# Shaping a minibinder for the CheW-like domain of CheA

A surface that mixes greasy side chains with charged groups and exposed backbone poses a chemical problem: a binder has to cover the nonpolar parts without leaving polar atoms stripped of water and unpaired. The strands, loops and helices at this site on the CheW-like domain of the chemotaxis protein CheA, from Rhizobium meliloti, form such a surface.

Target sequence: VLDGMVVTVANQTLVVPLTAIVETLQPEASAIHSFGSSQRLISIRDSFCPLVDVGRILNFRGAQANPVEGVALLVESEGGGQRALMVDAIQGQRQVVIKSLEANYTHVPGIAAATILGDGRVALILDVDAIVAASRG

Starting minibinder, 68 residues: GRREAAKEVKKILKENPNKSVEEIIEMVKKVFKKYGVSESFLEKNLPPGLPPPFKLLILKTYVIILEQ

Co-folded model of the target and the binder:
């Protein structure tokens, strides 16, 4: 059983483990800072935190997401530091049952597991450390 | 019913490694129709823009559920 935050990214349901989440934020345009061609940061109190475009990393969409149109999840990865994950919406917190993947499955980058929610939707359990690693390039 | 459909979908997945995900989904729809399994799962969970590896993961997850 996993406690997770159920979110939407590009019409796909994902679950982010609650143990990774520091806080949720509604981004404001004044807090968003762009550097170079593709790097974005969000200012949080007295720090800057990289924005991570989950939909782009998973290849769910071709265009960059606009942070102010969604929600940011401030996460800590075990491998290094805080990141702000951009998602389209938060649906709520749920306990979910994880189904094991078969050993002959090709690994899907960025996803730790999958489950089916009580309403019949499939939810993909986000591998936060893998998403953070992929955001570094 | 559902368990028979799951067996056939597993066979489709095993025997057709070179077919596109879209072709596999069409084969699965025929199996679902044959055994009276609703196609609504496919409609709700396999949107057109989803990359093929994610579509396969979702389909395989559902097969496990159908077996139970």
């Amino acid at each position: 059983v996993l406690d997770g935050m159920v979110v939407t990214v590009a019409n796909q349901t994902l679950v982010v483990p609650l143990t990774a989440i520091v806080e949720t934020l509604q981004p404001e345009a004044s807090a968003i800072h762009s550097f170079g061609s593709s790097q974005r940061l969000i200012s949080i109190r007295d720090s800057f935190c990289p924005l991570v475009d989950v939909g782009r990393i998973l290849n769910f969409r071709g265009a960059q997401a606009n942070p102010v149109e969604g929600v940011a999840l401030l996460v800590e990865s075990e491998g290094g530091g805080q990141r702000a994950l951009m998602v389209d919406a938060i649906q709520g917190q749920r306990q979910v049952v994880i189904k094991s993947l078969e050993a002959n499955y090709t690994h899907v980058p960025g996803i730790a597991a999958a489950t089916i929610l009580g309403d019949g939707r499939v939810a993909l359990i986000l591998d936060v450390d893998a998403i953070v690693a992929a955001s570094r390039g | 019913g559902r368990r028979e459909a799951a067996k056939e979908v597993k066979k489709i997945l095993k025997e057709n490694p070179n077919k596109s995900v879209e072709e596999i989904i069409e084969m699965v729809k025929k199996v679902f129709k044959k055994y009276g399994v609703s196609e609504s799962f496919l409609e709700k969970n396999l949107p057109p823009g989803l990359p093929p590896p994610f579509k396969l993961l979702i389909l395989k997850t559902y097969v496990i559920i159908l077996e139970q």

All structures and binding outcomes here come from computation, not from experiment. Each mutant is made from, and compared with, the working design, meaning the best one so far.

## 1. L50T

Leu50, in a binder loop, rests against the target's Gln12 and Phe60. Replacing it with threonine is predicted to be neutral. The new side chain cannot be placed reliably, but the result suggests that leucine's bulk is dispensable in the starting design.

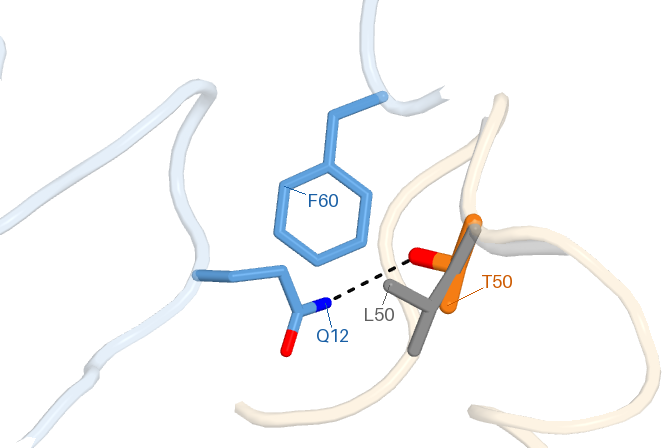
L50T, with the old side chain in gray, the new one in orange, and target residues Gln12 and Phe60 in blue. These views use one predicted model apiece and draw its polar contacts as dashes; some don't hold up in repeat predictions, and the text doesn't count them.

## 2. F41K and K60T

Phe41 in binder helix 3 contacts the target's Val122, while Lys60 in helix 4 has no steady partner. This double mutant is a poorer predicted binder. Neither new residue has a dependable modelled position. Putting a charge beside nonpolar Val122 is a plausible cost, though the two mutations are not separated.

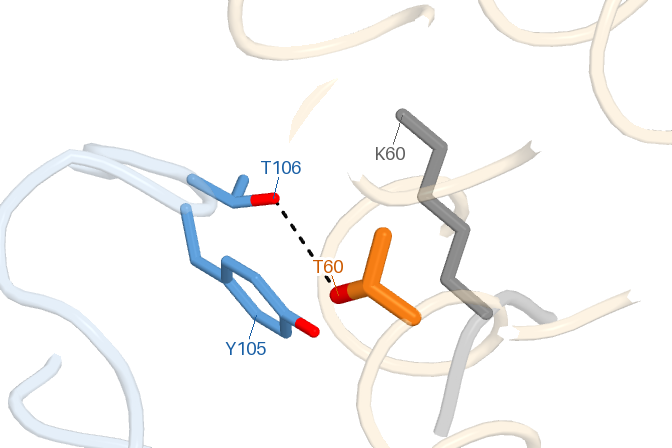
K60T with target residues Tyr105 and Thr106.

## 3. F54I

Phe54 in binder helix 4 sits in a hydrophobic pocket formed by the target's Leu58, Phe60, Val108, Ile111 and Leu124. With isoleucine, the modelled interaction is about as strong as before. Its placement is uncertain, but another sizeable nonpolar group may serve as well as the plain ring. The starting sequence remains the working design.

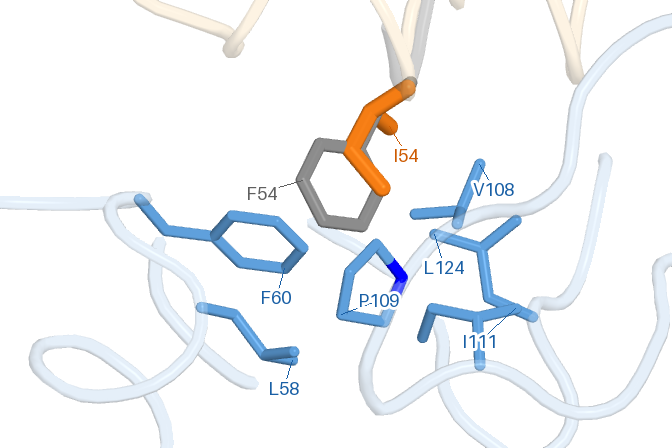
F54I among target residues Leu58, Phe60, Val108, Ile111 and Leu124.

## 4. F54Y and I65E

The pocket residue Phe54 gains a hydroxyl, and Ile65, which touches the target's Lys99 and Ile116 from farther along helix 4, becomes glutamate. The modelled interface improves greatly, and this mutant becomes the working design.

Tyr54 keeps the pocket contacts and also reaches the target's Pro109, hydrogen bonding to its backbone. Glu65 retains Ile116. Binder Pro53 now meets target Val108, while binder Leu57 leaves target Tyr105. Tyrosine may satisfy a backbone polar group at the pocket's rim, and glutamate may suit the nearby lysine, but this mutant alone cannot apportion the gain.

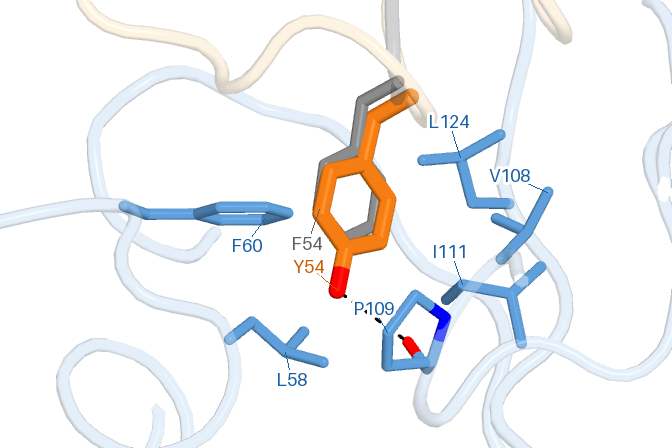
F54Y with target residues Leu58, Phe60, Val108, Pro109, Ile111 and Leu124.

## 5. K44W and P51R

Lys44 in binder helix 3 hydrogen bonds to the backbone of target Asp119, and Pro51 in the binder loop lies against target Asn59 and Phe60. Together, the mutations are predicted to diminish binding sharply.

Trp44 trades the hydrogen bond for contact with target Arg121, and Arg51 keeps only Asn59. Among other shifts, binder Tyr54 loses target Leu58. Either the missing bond or a disturbed loop could be responsible.

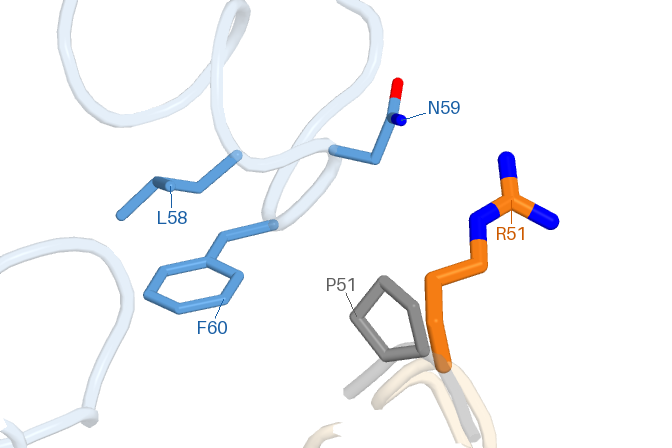
P51R beside target residues Leu58, Asn59 and Phe60.

## 6. I64Q

Ile64 in binder helix 4 only grazes the target's Lys99 and Ser100. Glutamine leaves predicted binding essentially unchanged and is not kept. It brushes target Ser100 and Asn104, and some contacts shift elsewhere. The position seems too peripheral for this change in polarity to matter.

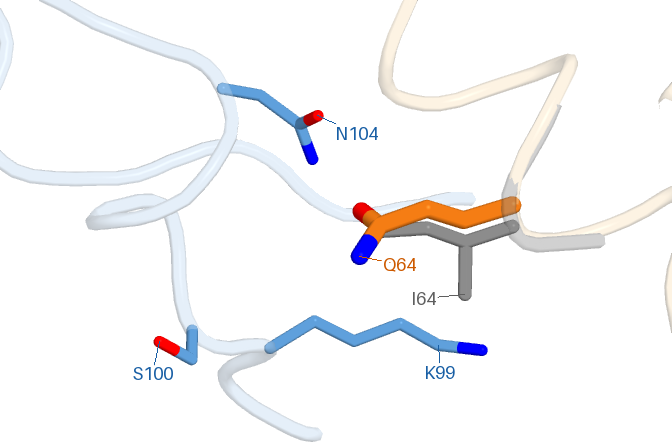
I64Q near target residues Lys99, Ser100 and Asn104.

## 7. P53K and Y54F

In binder helix 4, Pro53 touches target Val108, and Tyr54 fills the pocket while bonding to the backbone of target Pro109. The modelled interaction gets weaker when both are replaced.

Lys53 makes only glancing contact with Val108 and Pro109. Phe54 holds the hydrophobic pocket but loses Pro109. The missing hydroxyl is a likely cause, although the lysine arrives with it.

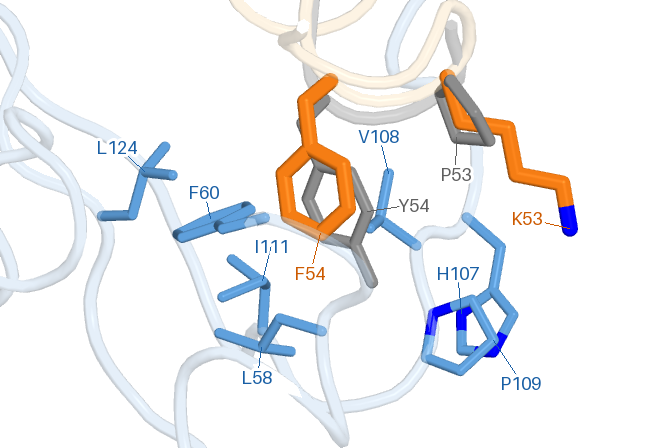
Y54F and P53K with target residues including Phe60, His107, Val108 and Pro109.

## 8. P53K

Here binder Pro53, next to target Val108, changes alone. The mutation is predicted to be neutral and is not carried forward. Lys53 keeps the Val108 contact, and binder Tyr54 moves its hydrogen bond from the backbone of target Pro109 to that of Leu58. This points to Y54F as the liability in mutant 7, and suggests that the hydroxyl can use either backbone partner.

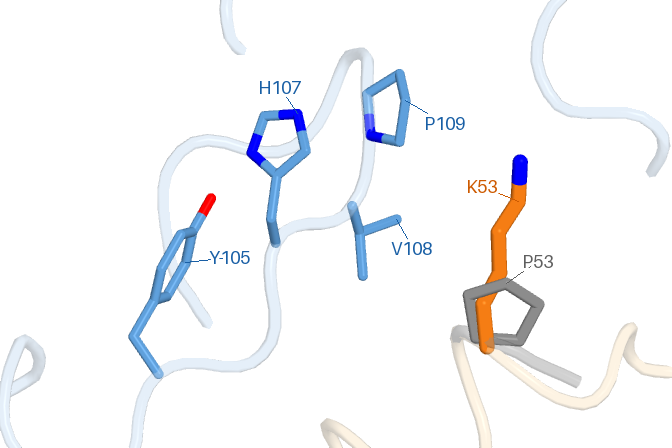
P53K with target residues Tyr105, His107, Val108 and Pro109.

## 9. P51R

Binder Pro51, which lies against target Asn59 and Phe60, now becomes arginine with Lys44 left intact. The result is a much poorer predicted binder.

Arg51 touches Asn59 and hydrogen bonds to the backbone of target Leu58. However, both it and binder Leu50 lose Phe60, and binder Tyr54 loses target Leu58 and Leu124. Proline's rigidity may help seat the neighboring pocket residue. P51R suffices to explain mutant 5, leaving the effect of K44W unknown.

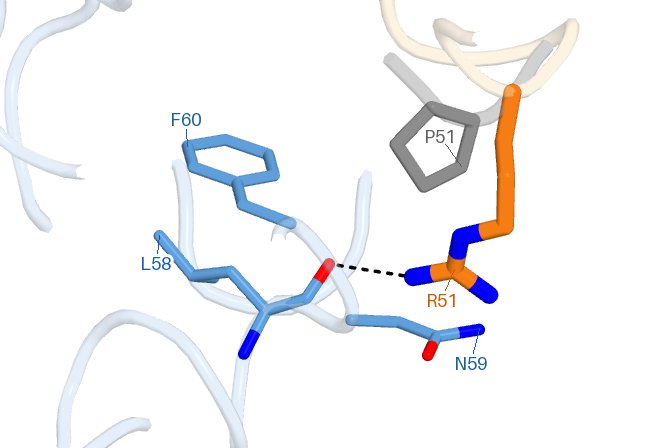
P51R with target residues Leu58, Asn59 and Phe60.

## 10. P53R

Arginine takes the place of binder Pro53 beside target Val108. The modelled interface neither improves nor deteriorates appreciably, so the working design stands.

Arg53 keeps Val108, and binder Tyr54 bonds to the backbone of target Leu58. Position 53 evidently tolerates long, charged side chains. Binder Leu50 and Pro51 lose target Phe60, and Pro51 also loses Asn59, hinting that Pro51 matters more for loop shape than for those contacts.

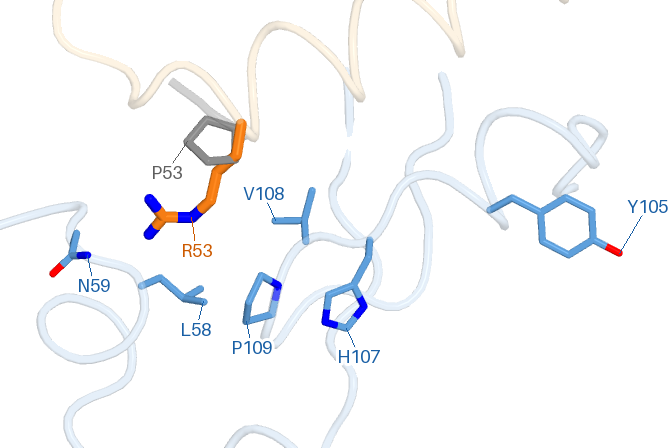
P53R with target residues including Tyr105, His107, Val108 and Pro109.

## 11. P47K

Pro47, in the binder loop, makes only faint contact with target Gln12. Lysine is predicted to boost binding greatly and joins the working design.

Lys47 hydrogen bonds to the backbone of target Asn11. Binder Asn45 gains a bond to the backbone of target Gly120, and binder Thr61 meets target Thr115. The benefit may come from lysine's reach, from a loop that settles better without this proline, or from both.

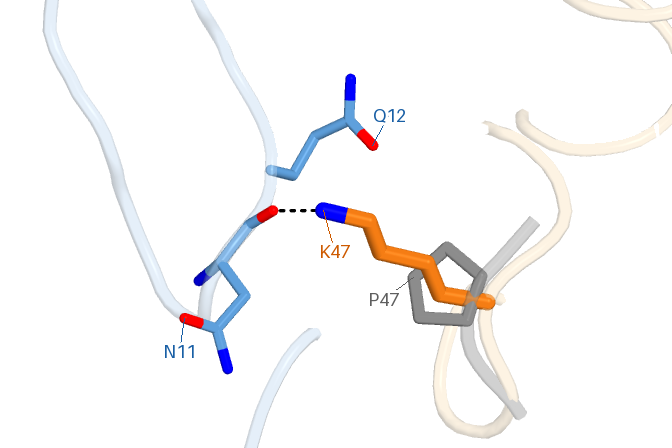
P47K beside target residues Asn11 and Gln12.

## 12. I58M

Ile58 in binder helix 4 rests on Val122 in a target strand. With methionine, the modelled interface deteriorates severely.

Met58 touches both Val122 and target Leu124, but binder Lys44 and Asn45 lose their hydrogen bonds to the target backbone at Asp119, Gly120 and Val122. The longer side chain may push helix 3 out of position, at a cost that extra hydrophobic contact does not repay.

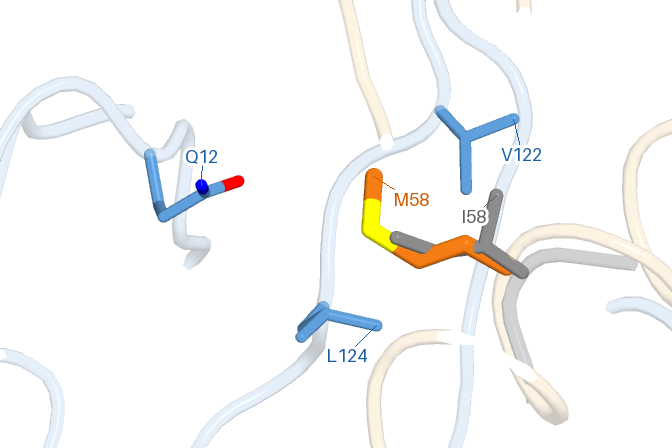
I58M with target residues Gln12, Val122 and Leu124.

## 13. Y54W

Binder Tyr54 occupies the hydrophobic pocket and bonds to the backbone of target Pro109. Tryptophan is predicted to be strongly deleterious. No reliable placement emerges for it, so contacts cannot explain the result. The double ring may be too large for the pocket, and it lacks tyrosine's hydroxyl.

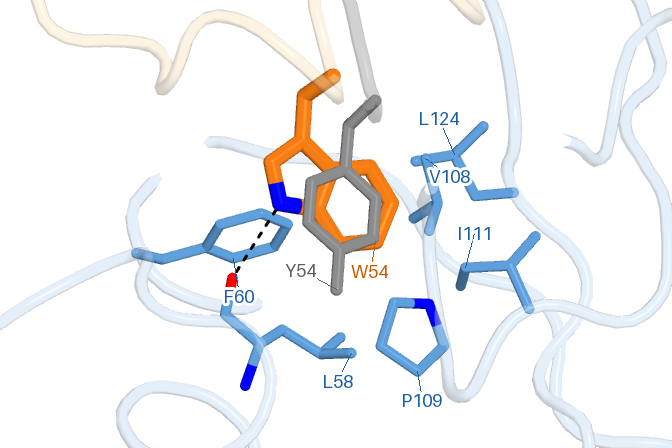
Y54W among target residues Leu58, Phe60, Val108, Pro109, Ile111 and Leu124.

## 14. F41L

In the working design, Phe41 spans the target's Ile116 and Val122. Leucine makes the modelled interaction weaker. It touches target Gly120 instead, and binder Lys44 and Asn45 lose their bonds to the backbone of Asp119 and Gly120. Together with mutant 2, this suggests that the broad ring covers the strand surface in a way that a smaller or charged residue cannot.

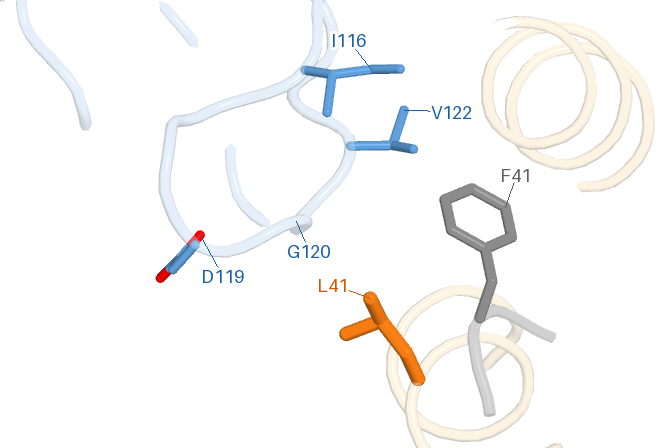
F41L with target residues Ile116, Asp119, Gly120 and Val122.

## 15. L66F

Leu66, near the end of binder helix 4, has no consistent contact with the target. Phenylalanine is predicted to be beneficial and is carried forward. Phe66 reaches target Ile116, which binder Phe41 and Glu65 also touch. The larger ring probably extends the cover over this nonpolar side chain.

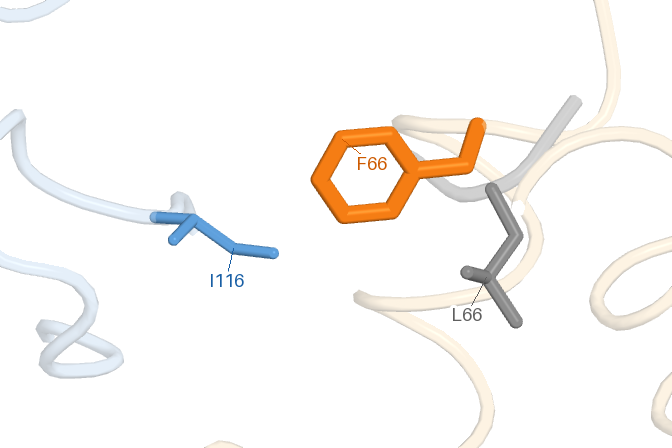
L66F beside target residue Ile116.

## 16. E65Y

Binder Glu65 now forms a salt bridge with target Lys99 and leans on Ile116. The tyrosine mutant is a comparable predicted binder, so glutamate stays.

Tyr65 contacts the target's Lys99, Thr115 and Ile116, with hydrogen bonds to Thr115 and the backbone of Val97 and Lys99. These gains may merely offset the loss of the salt bridge and of binder Lys47's contact with target Asn11.

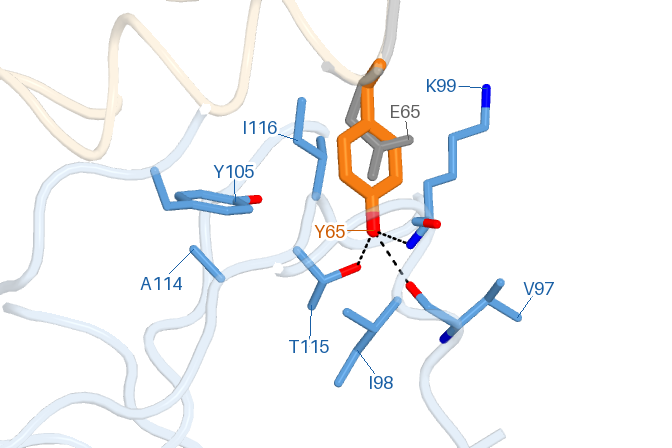
E65Y with target residues including Val97, Lys99, Thr115 and Ile116.

## 17. Y54N

Binder Tyr54 lies among the target's Leu58, Phe60, Val108 and Ile111, bonded to the Pro109 backbone. Asparagine is predicted to diminish binding greatly. Asn54 only skims the pocket and makes no bond to Pro109. It is probably too short to reach that backbone and, unlike the isoleucine of mutant 3, too polar for the pocket's lining.

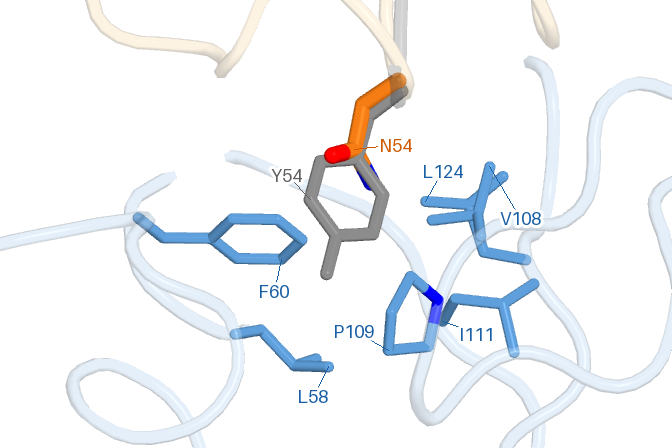
Y54N among target residues Leu58, Phe60, Val108, Pro109, Ile111 and Leu124.

## 18. N45A

Asn45 in binder helix 3 hydrogen bonds to the backbone of target Gly120 and Val122 and lies against Arg121 and Val122. The modelled interaction gets much weaker with alanine.

Ala45 keeps only a nonpolar contact with Val122, and binder Lys44 loses its hold on target Asp119, Gly120 and Arg121. The amide, which can both donate and accept hydrogen bonds, appears to pin this part of the helix to the target strand.

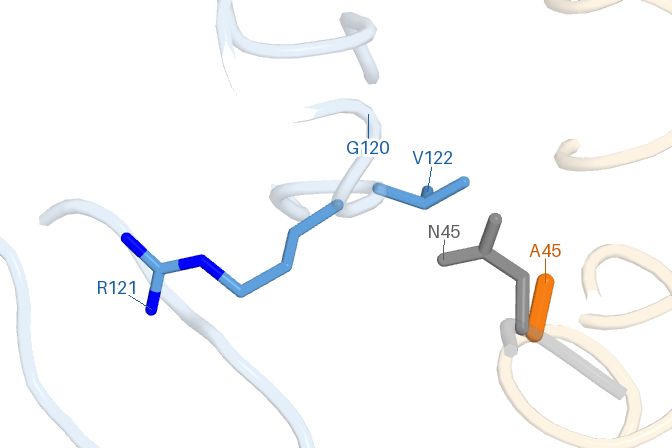
N45A with target residues Gly120, Arg121 and Val122.

## The best design

Mutant 15 is the best overall. It carries P47K, F54Y, I65E and L66F, and is a far better predicted binder than the start, with a confidently modelled interface.

Final sequence: GRREAAKEVKKILKENPNKSVEEIIEMVKKVFKKYGVSESFLEKNLKPGLPPPYKLLILKTYVIEFEQ

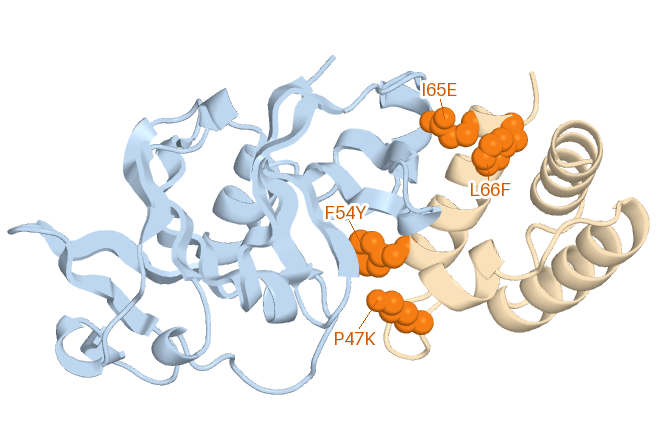
The final complex, with the target in pale blue, the binder in pale orange and the side chains that differ from the start as orange spheres.

## What this target wants

The predictions favor tyrosine at binder position 54, with its ring in the pocket lined by target Leu58, Phe60, Val108 and Ile111 and its hydroxyl on nearby backbone. They also favor Asn45 bonded to the target backbone at Gly120 and Val122, with binder Phe41, Ile58 and Phe66 covering target Ile116 and Val122. In the binder loop, lysine is preferred at 47 and proline at 51. Binder Lys44 and Glu65 supply polar contacts to target Asp119 and Lys99, though neither has an isolated benefit, and positions 53, 64 and 65 tolerate some change.

The predictions disfavor tryptophan or asparagine at 54, arginine at 51, methionine at 58, leucine at 41 and loss of the amide at 45. Added contacts do not appear to pay when they unseat Tyr54 or cost helix 3 its hydrogen bonds to the target backbone.